# Redesigning a minibinder for ribosomal protein bL9

The target is large ribosomal subunit protein bL9 from Pseudomonadota.

Target sequence: MAQVELILLQRVEHLGQMGEVVKVKPGYARNFLLPQAKAVRATKQNRERFERERAHLEAQNLKRREEAERVAERVAGLTVTLIRQASDAGSLYGSVTSRDIADACGEASLGITRSQVLLVHPIKTLGLATVRVALHPEVLIDVVVNVARSPEEAEKQARGEAIMREESEYELETGEEVAEGPEQTA

Starting binder: SIKELQEKAEQEMLQAEVEFKEEGKSKEELLKRLDEIEEKYRGKFDSPIDFFPVLYYMSQILKAYQ

Predicted structure:
Amino acid sequence: MAQVELILLQRVEHLGQMGEVVKVKPGYARNFLLPQAKAVRATKQNRERFERERAHLEAQNLKRREEAERVAERVAGLTVTLIRQASDAGSLYGSVTSRDIADACGEASLGITRSQVLLVHPIKTLGLATVRVALHPEVLIDVVVNVARSPEEAEKQARGEAIMREESEYELETGEEVAEGPEQTA
Amino acid sequence: SIKELQEKAEQEMLQAEVEFKEEGKSKEELLKRLDEIEEKYRGKFDSPIDFFPVLYYMSQILKAYQ
Repeated sequence: MAQVELILLQRVEHLGQMGEVVKVKPGYARNFLLPQAKAVRATKQNRERFERERAHLEAQNLKRREEAERVAERVAGLTVTLIRQASDAGSLYGSVTSRDIADACGEASLGITRSQVLLVHPIKTLGLATVRVALHPEVLIDVVVNVARSPEEAEKQARGEAIMREESEYELETGEEVAEGPEQTA
Repeated sequence: SIKELQEKAEQEMLQAEVEFKEEGKSKEELLKRLDEIEEKYRGKFDSPIDFFPVLYYMSQILKAYQ
């Protein structure tokens, strides 16, 4: 039975990845893939046009990734401080959001948008938190957010973190997986 | 124009990502919203290859949440 060659425009489960040329039965192409614009016929003209567009997008993405990597090297170990009012128990009266973190990073010469701050839940307590920031989808950095009631408290909290980092080489309770290797998850 | 339509779709996807982060929505809710945006724009291009940059943009967003 004859098969039809298609270029996939997106990942199709159990068939192939974006950009892959696949061979399928004519009915599957005609009734599912082509009508939904999930693929195009792999004609010479379509192959050439698709490869030009893909190459352009990949080159653009590589340029952005390289720029993000240079920024990541420059700001490695960045700590930003936020002064907030809190209860006696250490609970903030409000919270620290992605916007607050992005603004604080901007003041420290790291210009990012709030969408680049990967914060699942707003921070509601005093102390140090490690927040992941995506400079590019493939370039992730860790920013330490130091939430304190005063600059003096922030300095004390930062000093405590430095001590913990010196002890993190071992897998004892205090060193267990706390200090993962930098860039391991990027 | 084609470029304007592509940018509009990408902006909606970016907005969905921002709402996901700021409102504490689940990853599943983000994926559903991205699928809705994809379907909204899927048929608006004369050539499916003109839609591909939007699909590429969406794939870059999804890599960040794997």

Every structure and binding effect described here is a computer prediction, not a laboratory measurement.

## I49→W

The prediction for I49→W, in the binder's third helix, is favorable for binding. Isoleucine touches target V40, N46 and R49, and tryptophan keeps all three while adding L9, F50 and E53. Its broad ring probably fills this partly hydrophobic patch more completely. The binder also shifts, so its S47 and D50 lose their polar links to target R49, while its E10 gains a salt bridge to target R64. This variant becomes the template, the design on which further substitutions are made.

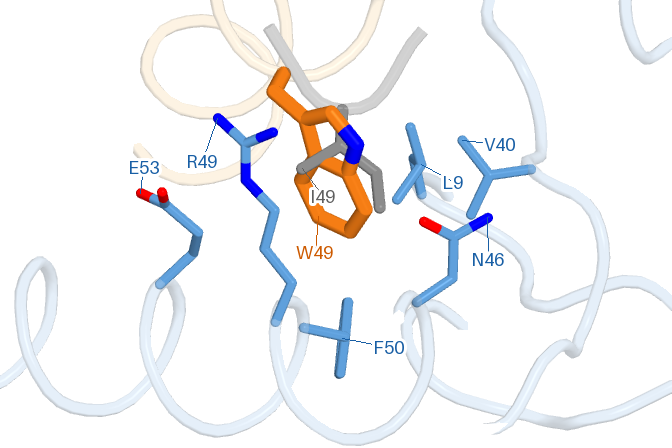
I49→W beside target L9, V40, F50 and E53, with the old side chain gray, the new one orange and target residues blue. These views use one predicted model apiece and draw its polar contacts as dashes; the text follows the consensus of the predictions, so the two can differ.

## E19→N, E38→F, L55→V and I61→M

The modelled effect of these substitutions on binding is detrimental. In helix 3, the shorter V55 trades target L9 for M18, and in helix 2, F38 cannot make glutamate's hydrogen bond to target Q10. Binder E10 also loses its salt bridge, while positions 19 and 61 make little contact before or after. No single loss can be blamed, and the template stays.

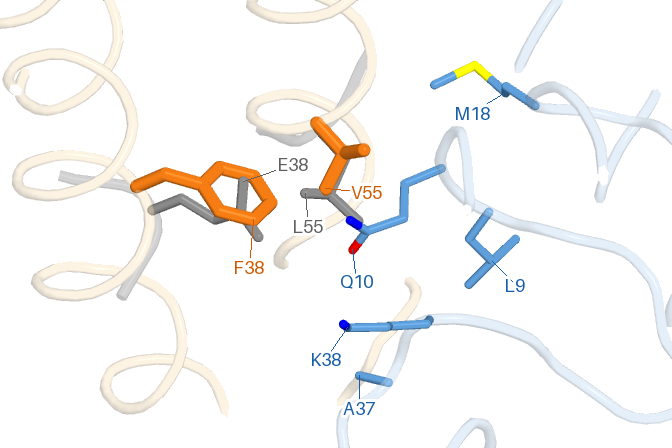
L55→V and E38→F near target L9, Q10 and M18.

## L14→N, E17→V, E22→I and R42→K

This variant is predicted to preserve affinity. In helix 1, N14 lets go of target A134, V17 only grazes P137, and I22 gives up the salt bridge to R132. The binder's loop residue K42 still hydrogen bonds to target Q36, though no longer to Q10. The contacts do not explain why these losses cost so little, and the template is unchanged.

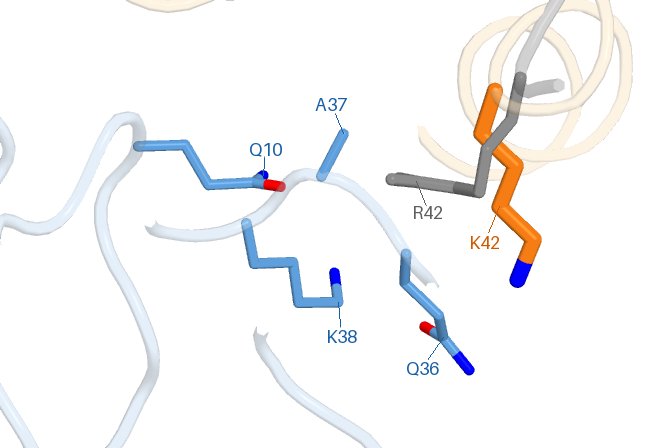
R42→K beside target Q10, Q36 and K38.

## E22→D

For E22→D, the prediction shows essentially no change in binding. The shorter aspartate loses both the contact with target L118 and the salt bridge to R132, and merely brushes S98. That bridge therefore seems to be worth little, as is common for charge pairs exposed to water. The template keeps E22.

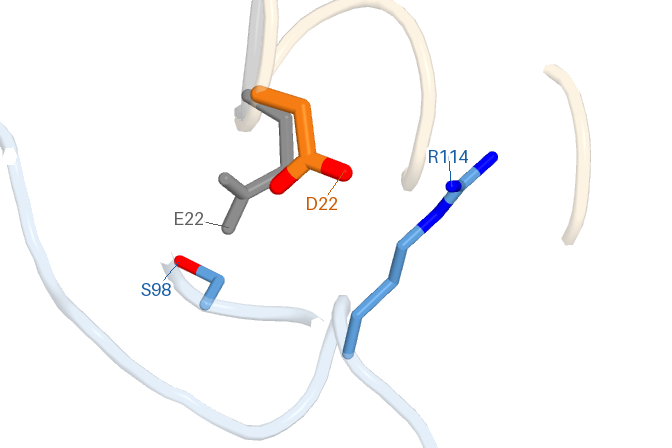
E22→D near target S98 and R114, with the old binder overlaid on the new pose.

## V18→T, E19→D, E22→K and E38→L

The computed effect of this set on binding is neutral. Binder T18 and K22 form hydrogen bonds to the target backbone at S115 and V117, respectively. Meanwhile, L38 forfeits the bond to target Q10, and binder L14 slips away from target P137. Gains and losses may cancel, and nothing is carried forward.

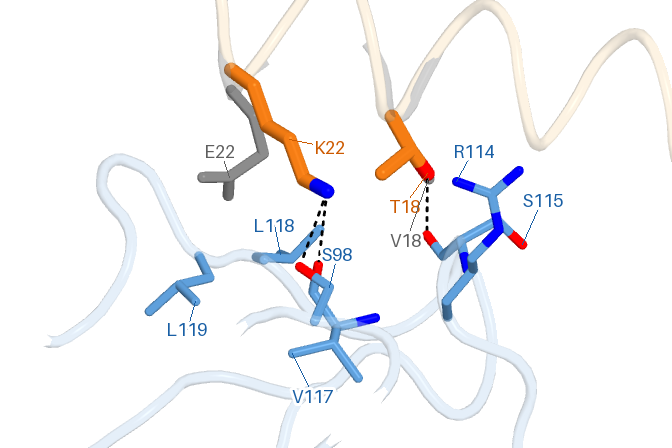
E22→K and V18→T near target S115, V117 and L118, with the old binder overlaid on the new pose.

## E38→P, F52→L, Y56→S and Y57→F

This variant is expected to lower affinity. The three new residues in helix 3 keep their partners, although L52 and S56 offer target L57 less surface than the rings they replace. P38 loses target Q10, and binder W49 loses target L9. Thinner packing or a helix strained by proline could outweigh the new salt bridges to target R11 and K38. The template stays.

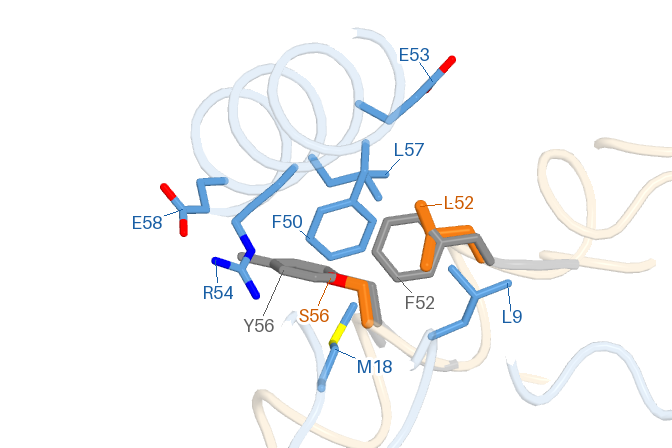
F52→L and Y56→S near target M18, F50 and L57.

## V18→L

With V18→L, predicted binding is about the same. The longer side chain in helix 1 moves from target L118 to Q116 and A134, apparently exchanging one packing arrangement for another of similar value. The template retains valine.

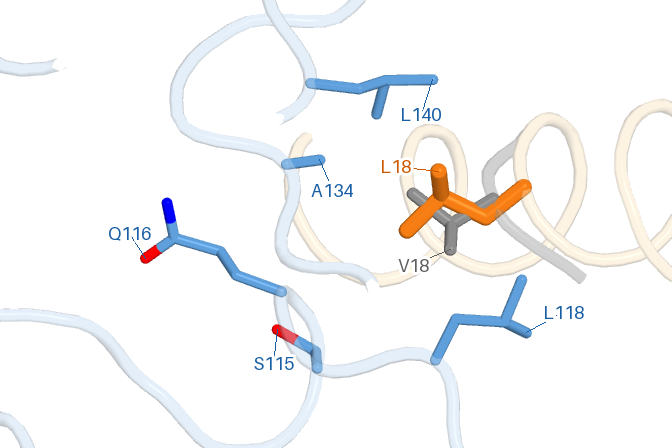
V18→L among target Q116, L118 and A134.

## E10→R, L14→I, E17→D and S59→A

Together these substitutions have a neutral modelled effect on binding. R10 puts a positive charge beside target R64, where there was a salt bridge, but binder E7 forms a replacement bridge that may compensate. I14 loses target A134, D17 draws back from target P137, and A59 settles against target M18. None is adopted.

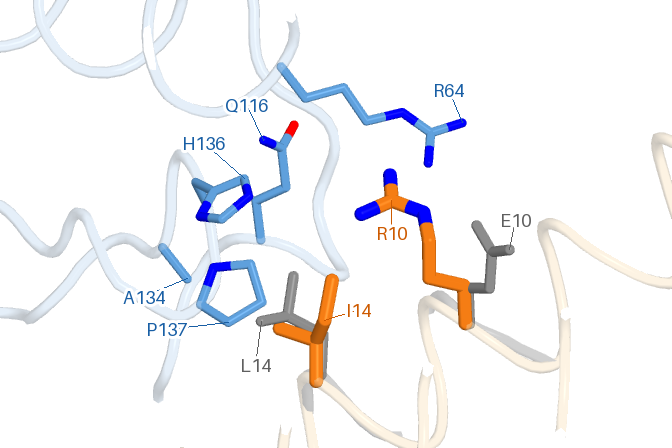
L14→I and E10→R near target R64, A134 and P137.

## E17→R, E19→D, F51→K and F52→L

Affinity is predicted to hold steady in this variant. R17 and K51 gain hydrogen bonds to the target backbone at P137 and Q36, while binder E10, L14 and R42 each lose an interaction. L52 keeps the same neighbors as phenylalanine, including target L9, F50 and L57, suggesting that this position can manage with a nonaromatic hydrophobic side chain. The template is unchanged.

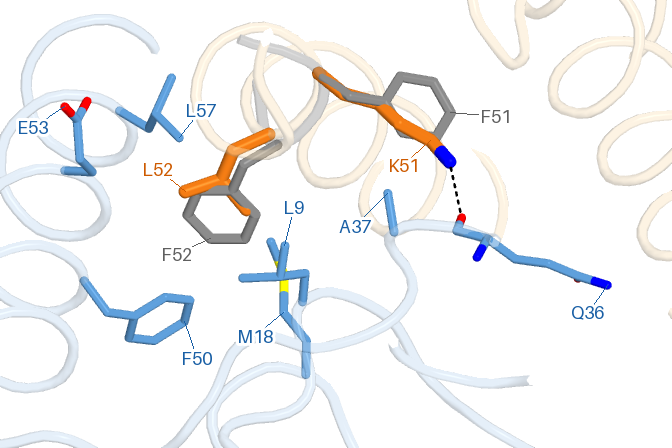
F52→L and F51→K near target L9, Q36, F50 and L57.

## E10→K, E23→N, E38→W and P53→K

The binding prediction for this combination is strongly unfavorable. The binder cannot be placed reliably, so its new contacts are unknown. In the template, E10 pairs with target R64, E38 bonds to target Q10 and P53 rests on target L57. A lysine facing that leucine could be costly, but its role is not isolated. The variant is set aside.

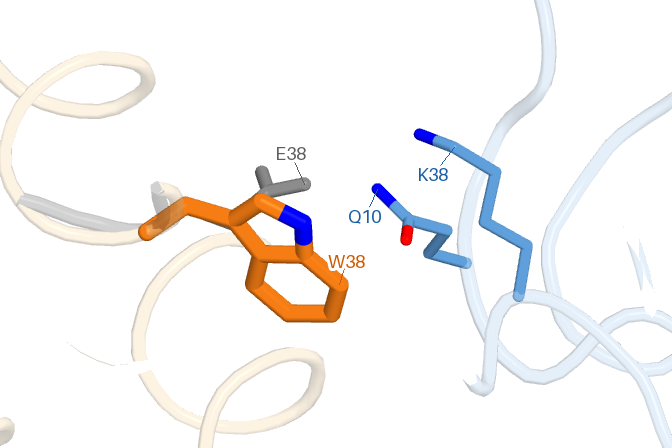
E38→W near target Q10 and K38, with the variant overlaid on the template's pose.

## Q15→M, E22→R, R42→F and Y56→R

The computed effect on binding is severely detrimental, and no dependable bound arrangement emerges. Phenylalanine cannot reproduce the side-chain hydrogen bonding of R42, which engages target Q10 and Q36. Arginine at binder position 56 also brings a charge to where tyrosine covered target L57. Either could contribute, and the template stays.

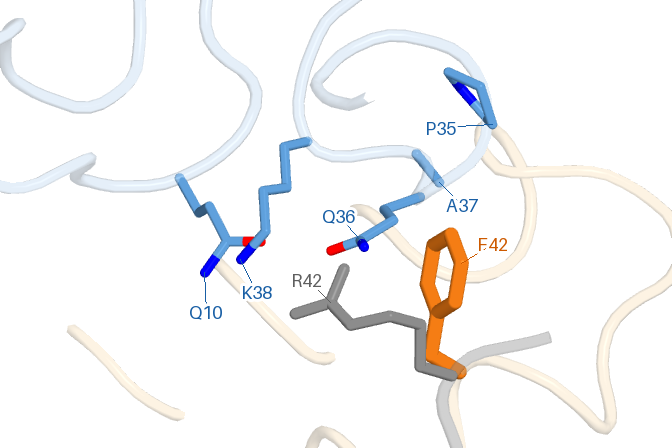
R42→F near target Q10, Q36 and K38, with the variant overlaid on the template's pose.

## E17→F, V18→L, E19→Y and L55→F

This variant is predicted to enhance affinity. Where E19 hardly reached the target, Y19 lies along its L118, L119 and V120 and hydrogen bonds to the L119 backbone. F55 keeps target L9 and Q10 and adds A37. F17 stays against target P137, now offering the kind of aromatic face that suits proline.

Binder L18 again moves to target Q116 and A134. Because that substitution was neutral alone, the gain probably involves the new rings covering more nonpolar surface, though their shares cannot be separated. All four substitutions enter the template.

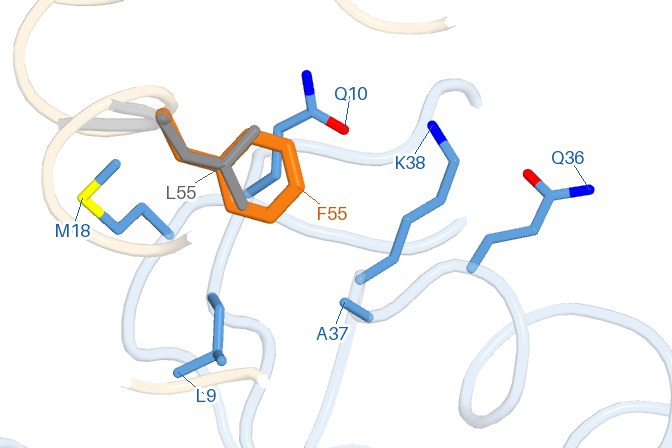
L55→F beside target L9, Q10 and A37.

## L18→M, D35→E, F51→L and F55→M

Against the new template, the prediction shows no appreciable change in binding. Methionine at binder position 18 stretches across target L118, R132, V133 and A134. This may offset losses elsewhere, since E35 drops a salt bridge to target R11 and M55 no longer reaches target L9 or A37. The set is not kept.

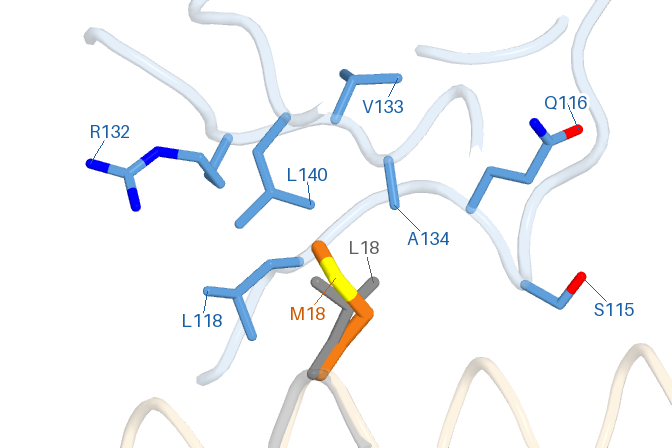
L18→M among target L118, R132, V133 and A134.

## Y19→E, W49→H, F55→L and Y56→K

The modelled effect of these substitutions on binding is highly detrimental, leaving the binder's placement uncertain. Large rings that covered target L118, F50, L9 and L57 all give way to smaller or charged side chains. Removing so much hydrophobic surface from helices 1 and 3 at once is a plausible cause. The template stands.

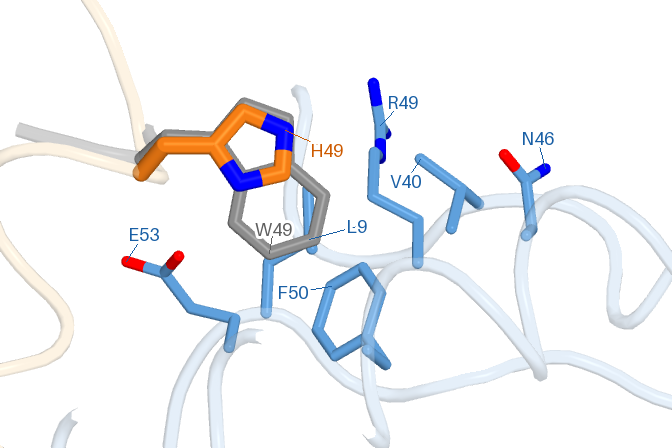
W49→H with target L9, V40, F50 and E53.

## E22→F

E22→F is expected to leave affinity about where it is. The ring keeps target L118 and adds V120, while binder L18 shifts from target Q116 to V117. Extra hydrophobic contact at this spot seems to bring no net benefit, so glutamate stays.

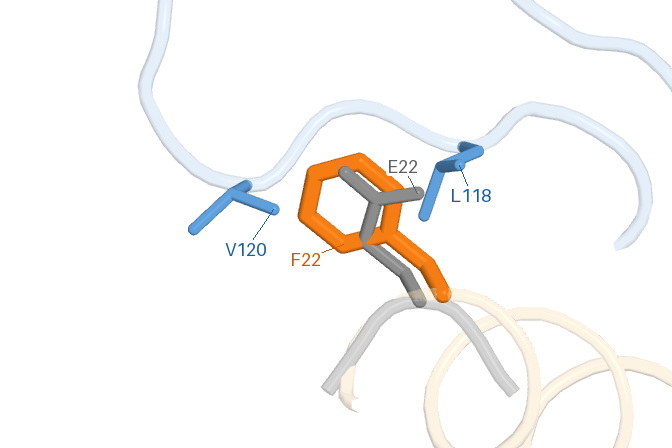
E22→F beside target L118 and V120.

## Q11→K, Q15→E, F17→L and Y56→M

The prediction for this group is much weaker binding. The substituted residues still make contact: K11 and E15 with target S115, L17 with P137, and M56 with R54, L57 and E58. However, the binder's unchanged Y19 loses its packing against target L118 and L119, along with its hydrogen bond to the backbone. That indirect loss may matter, as may the removal of two rings. The variant is dropped.

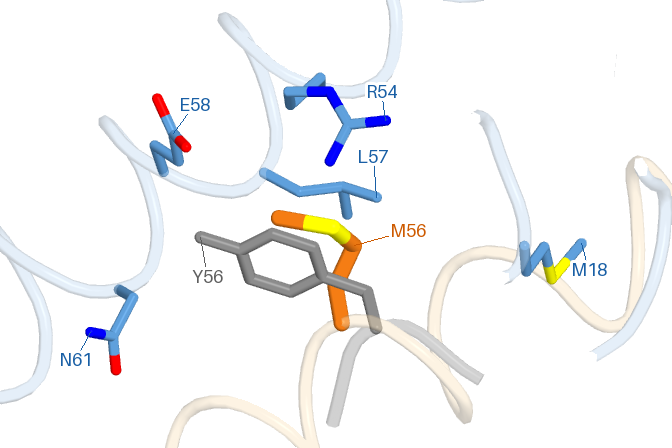
Y56→M near target R54, L57 and E58.

## L18→K, R42→L, W49→Q and Q60→S

The computed effect on binding is sharply detrimental, and the complex is too uncertain to read contacts from. Q49 lacks the ring that spanned the patch around target V40 and F50, and K18 introduces charge where leucine met target A134. Binder R42 and Q60, which hydrogen bond to target Q36 and N61, are replaced too. The damage may be shared, and the template stays.

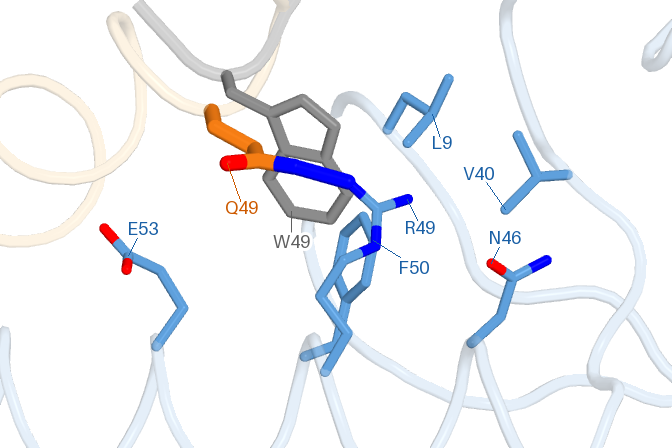
W49→Q with target L9, V40, F50 and E53.

## Q15→E

On its own, Q15→E is predicted to preserve affinity. Both side chains only skim target S115, so the added charge has little to act on. This suggests that the large drop seen when it accompanied Q11→K, F17→L and Y56→M required at least one of those substitutions. The template keeps Q15.

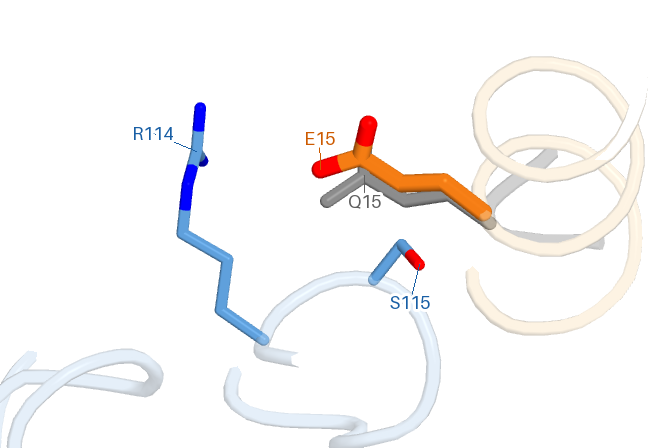
Q15→E beside target R114 and S115.

## The final design

The best design combines I49→W with E17→F, V18→L, E19→Y and L55→F. Its predicted binding is far better than that of the starting binder, and its interface is modelled with confidence.

Final binder: SIKELQEKAEQEMLQAFLYFKEEGKSKEELLKRLDEIEEKYRGKFDSPWDFFPVFYYMSQILKAYQ

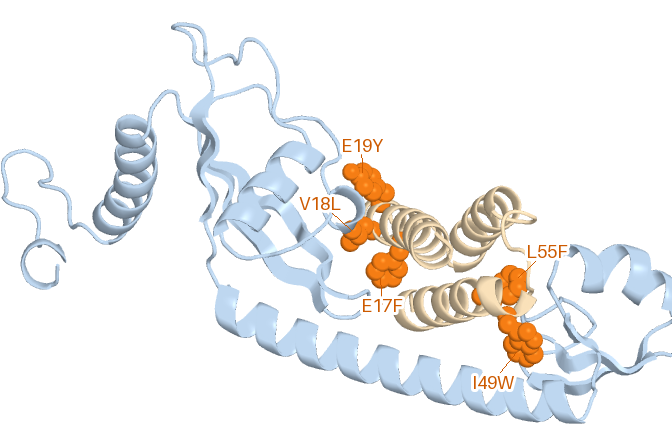
The final complex, with the target pale blue, the binder pale orange and side chains that differ from the start as orange spheres.

## What bL9 wants from a binder

The predictions favor a broad hydrophobic face on helix 3. Tryptophan at binder position 49, against target L9, V40 and F50, has the clearest support, as the only substitution to help on its own. Binder F52 and F55 extend that face, although leucine at 52 and methionine at 55 each appear in a neutral variant. Y56, on target L57 and E58, looks worth keeping: every variant that replaces it fares worse, though always with other substitutions present.

On helix 1, the favored combination sets F17 against target P137, L18 against A134, and Y19 along L118 to V120 with a backbone hydrogen bond. Binder position 18 accepts several uncharged side chains, and position 22 tolerates either charge or a hydrophobic group. Polar links from binder D35, R42 and Q60 to target R11, Q36 and N61 complete the interface, but individual salt bridges often appear dispensable.

The predictions argue against shrinking several interface rings together, or placing charges at binder positions 53 and 56, opposite target L57. Proline within helix 2 and changes that dislodge binder Y19 also deserve caution. These warnings all come from combined substitutions, and together they favor keeping both contact helices well packed against the target's nonpolar patches.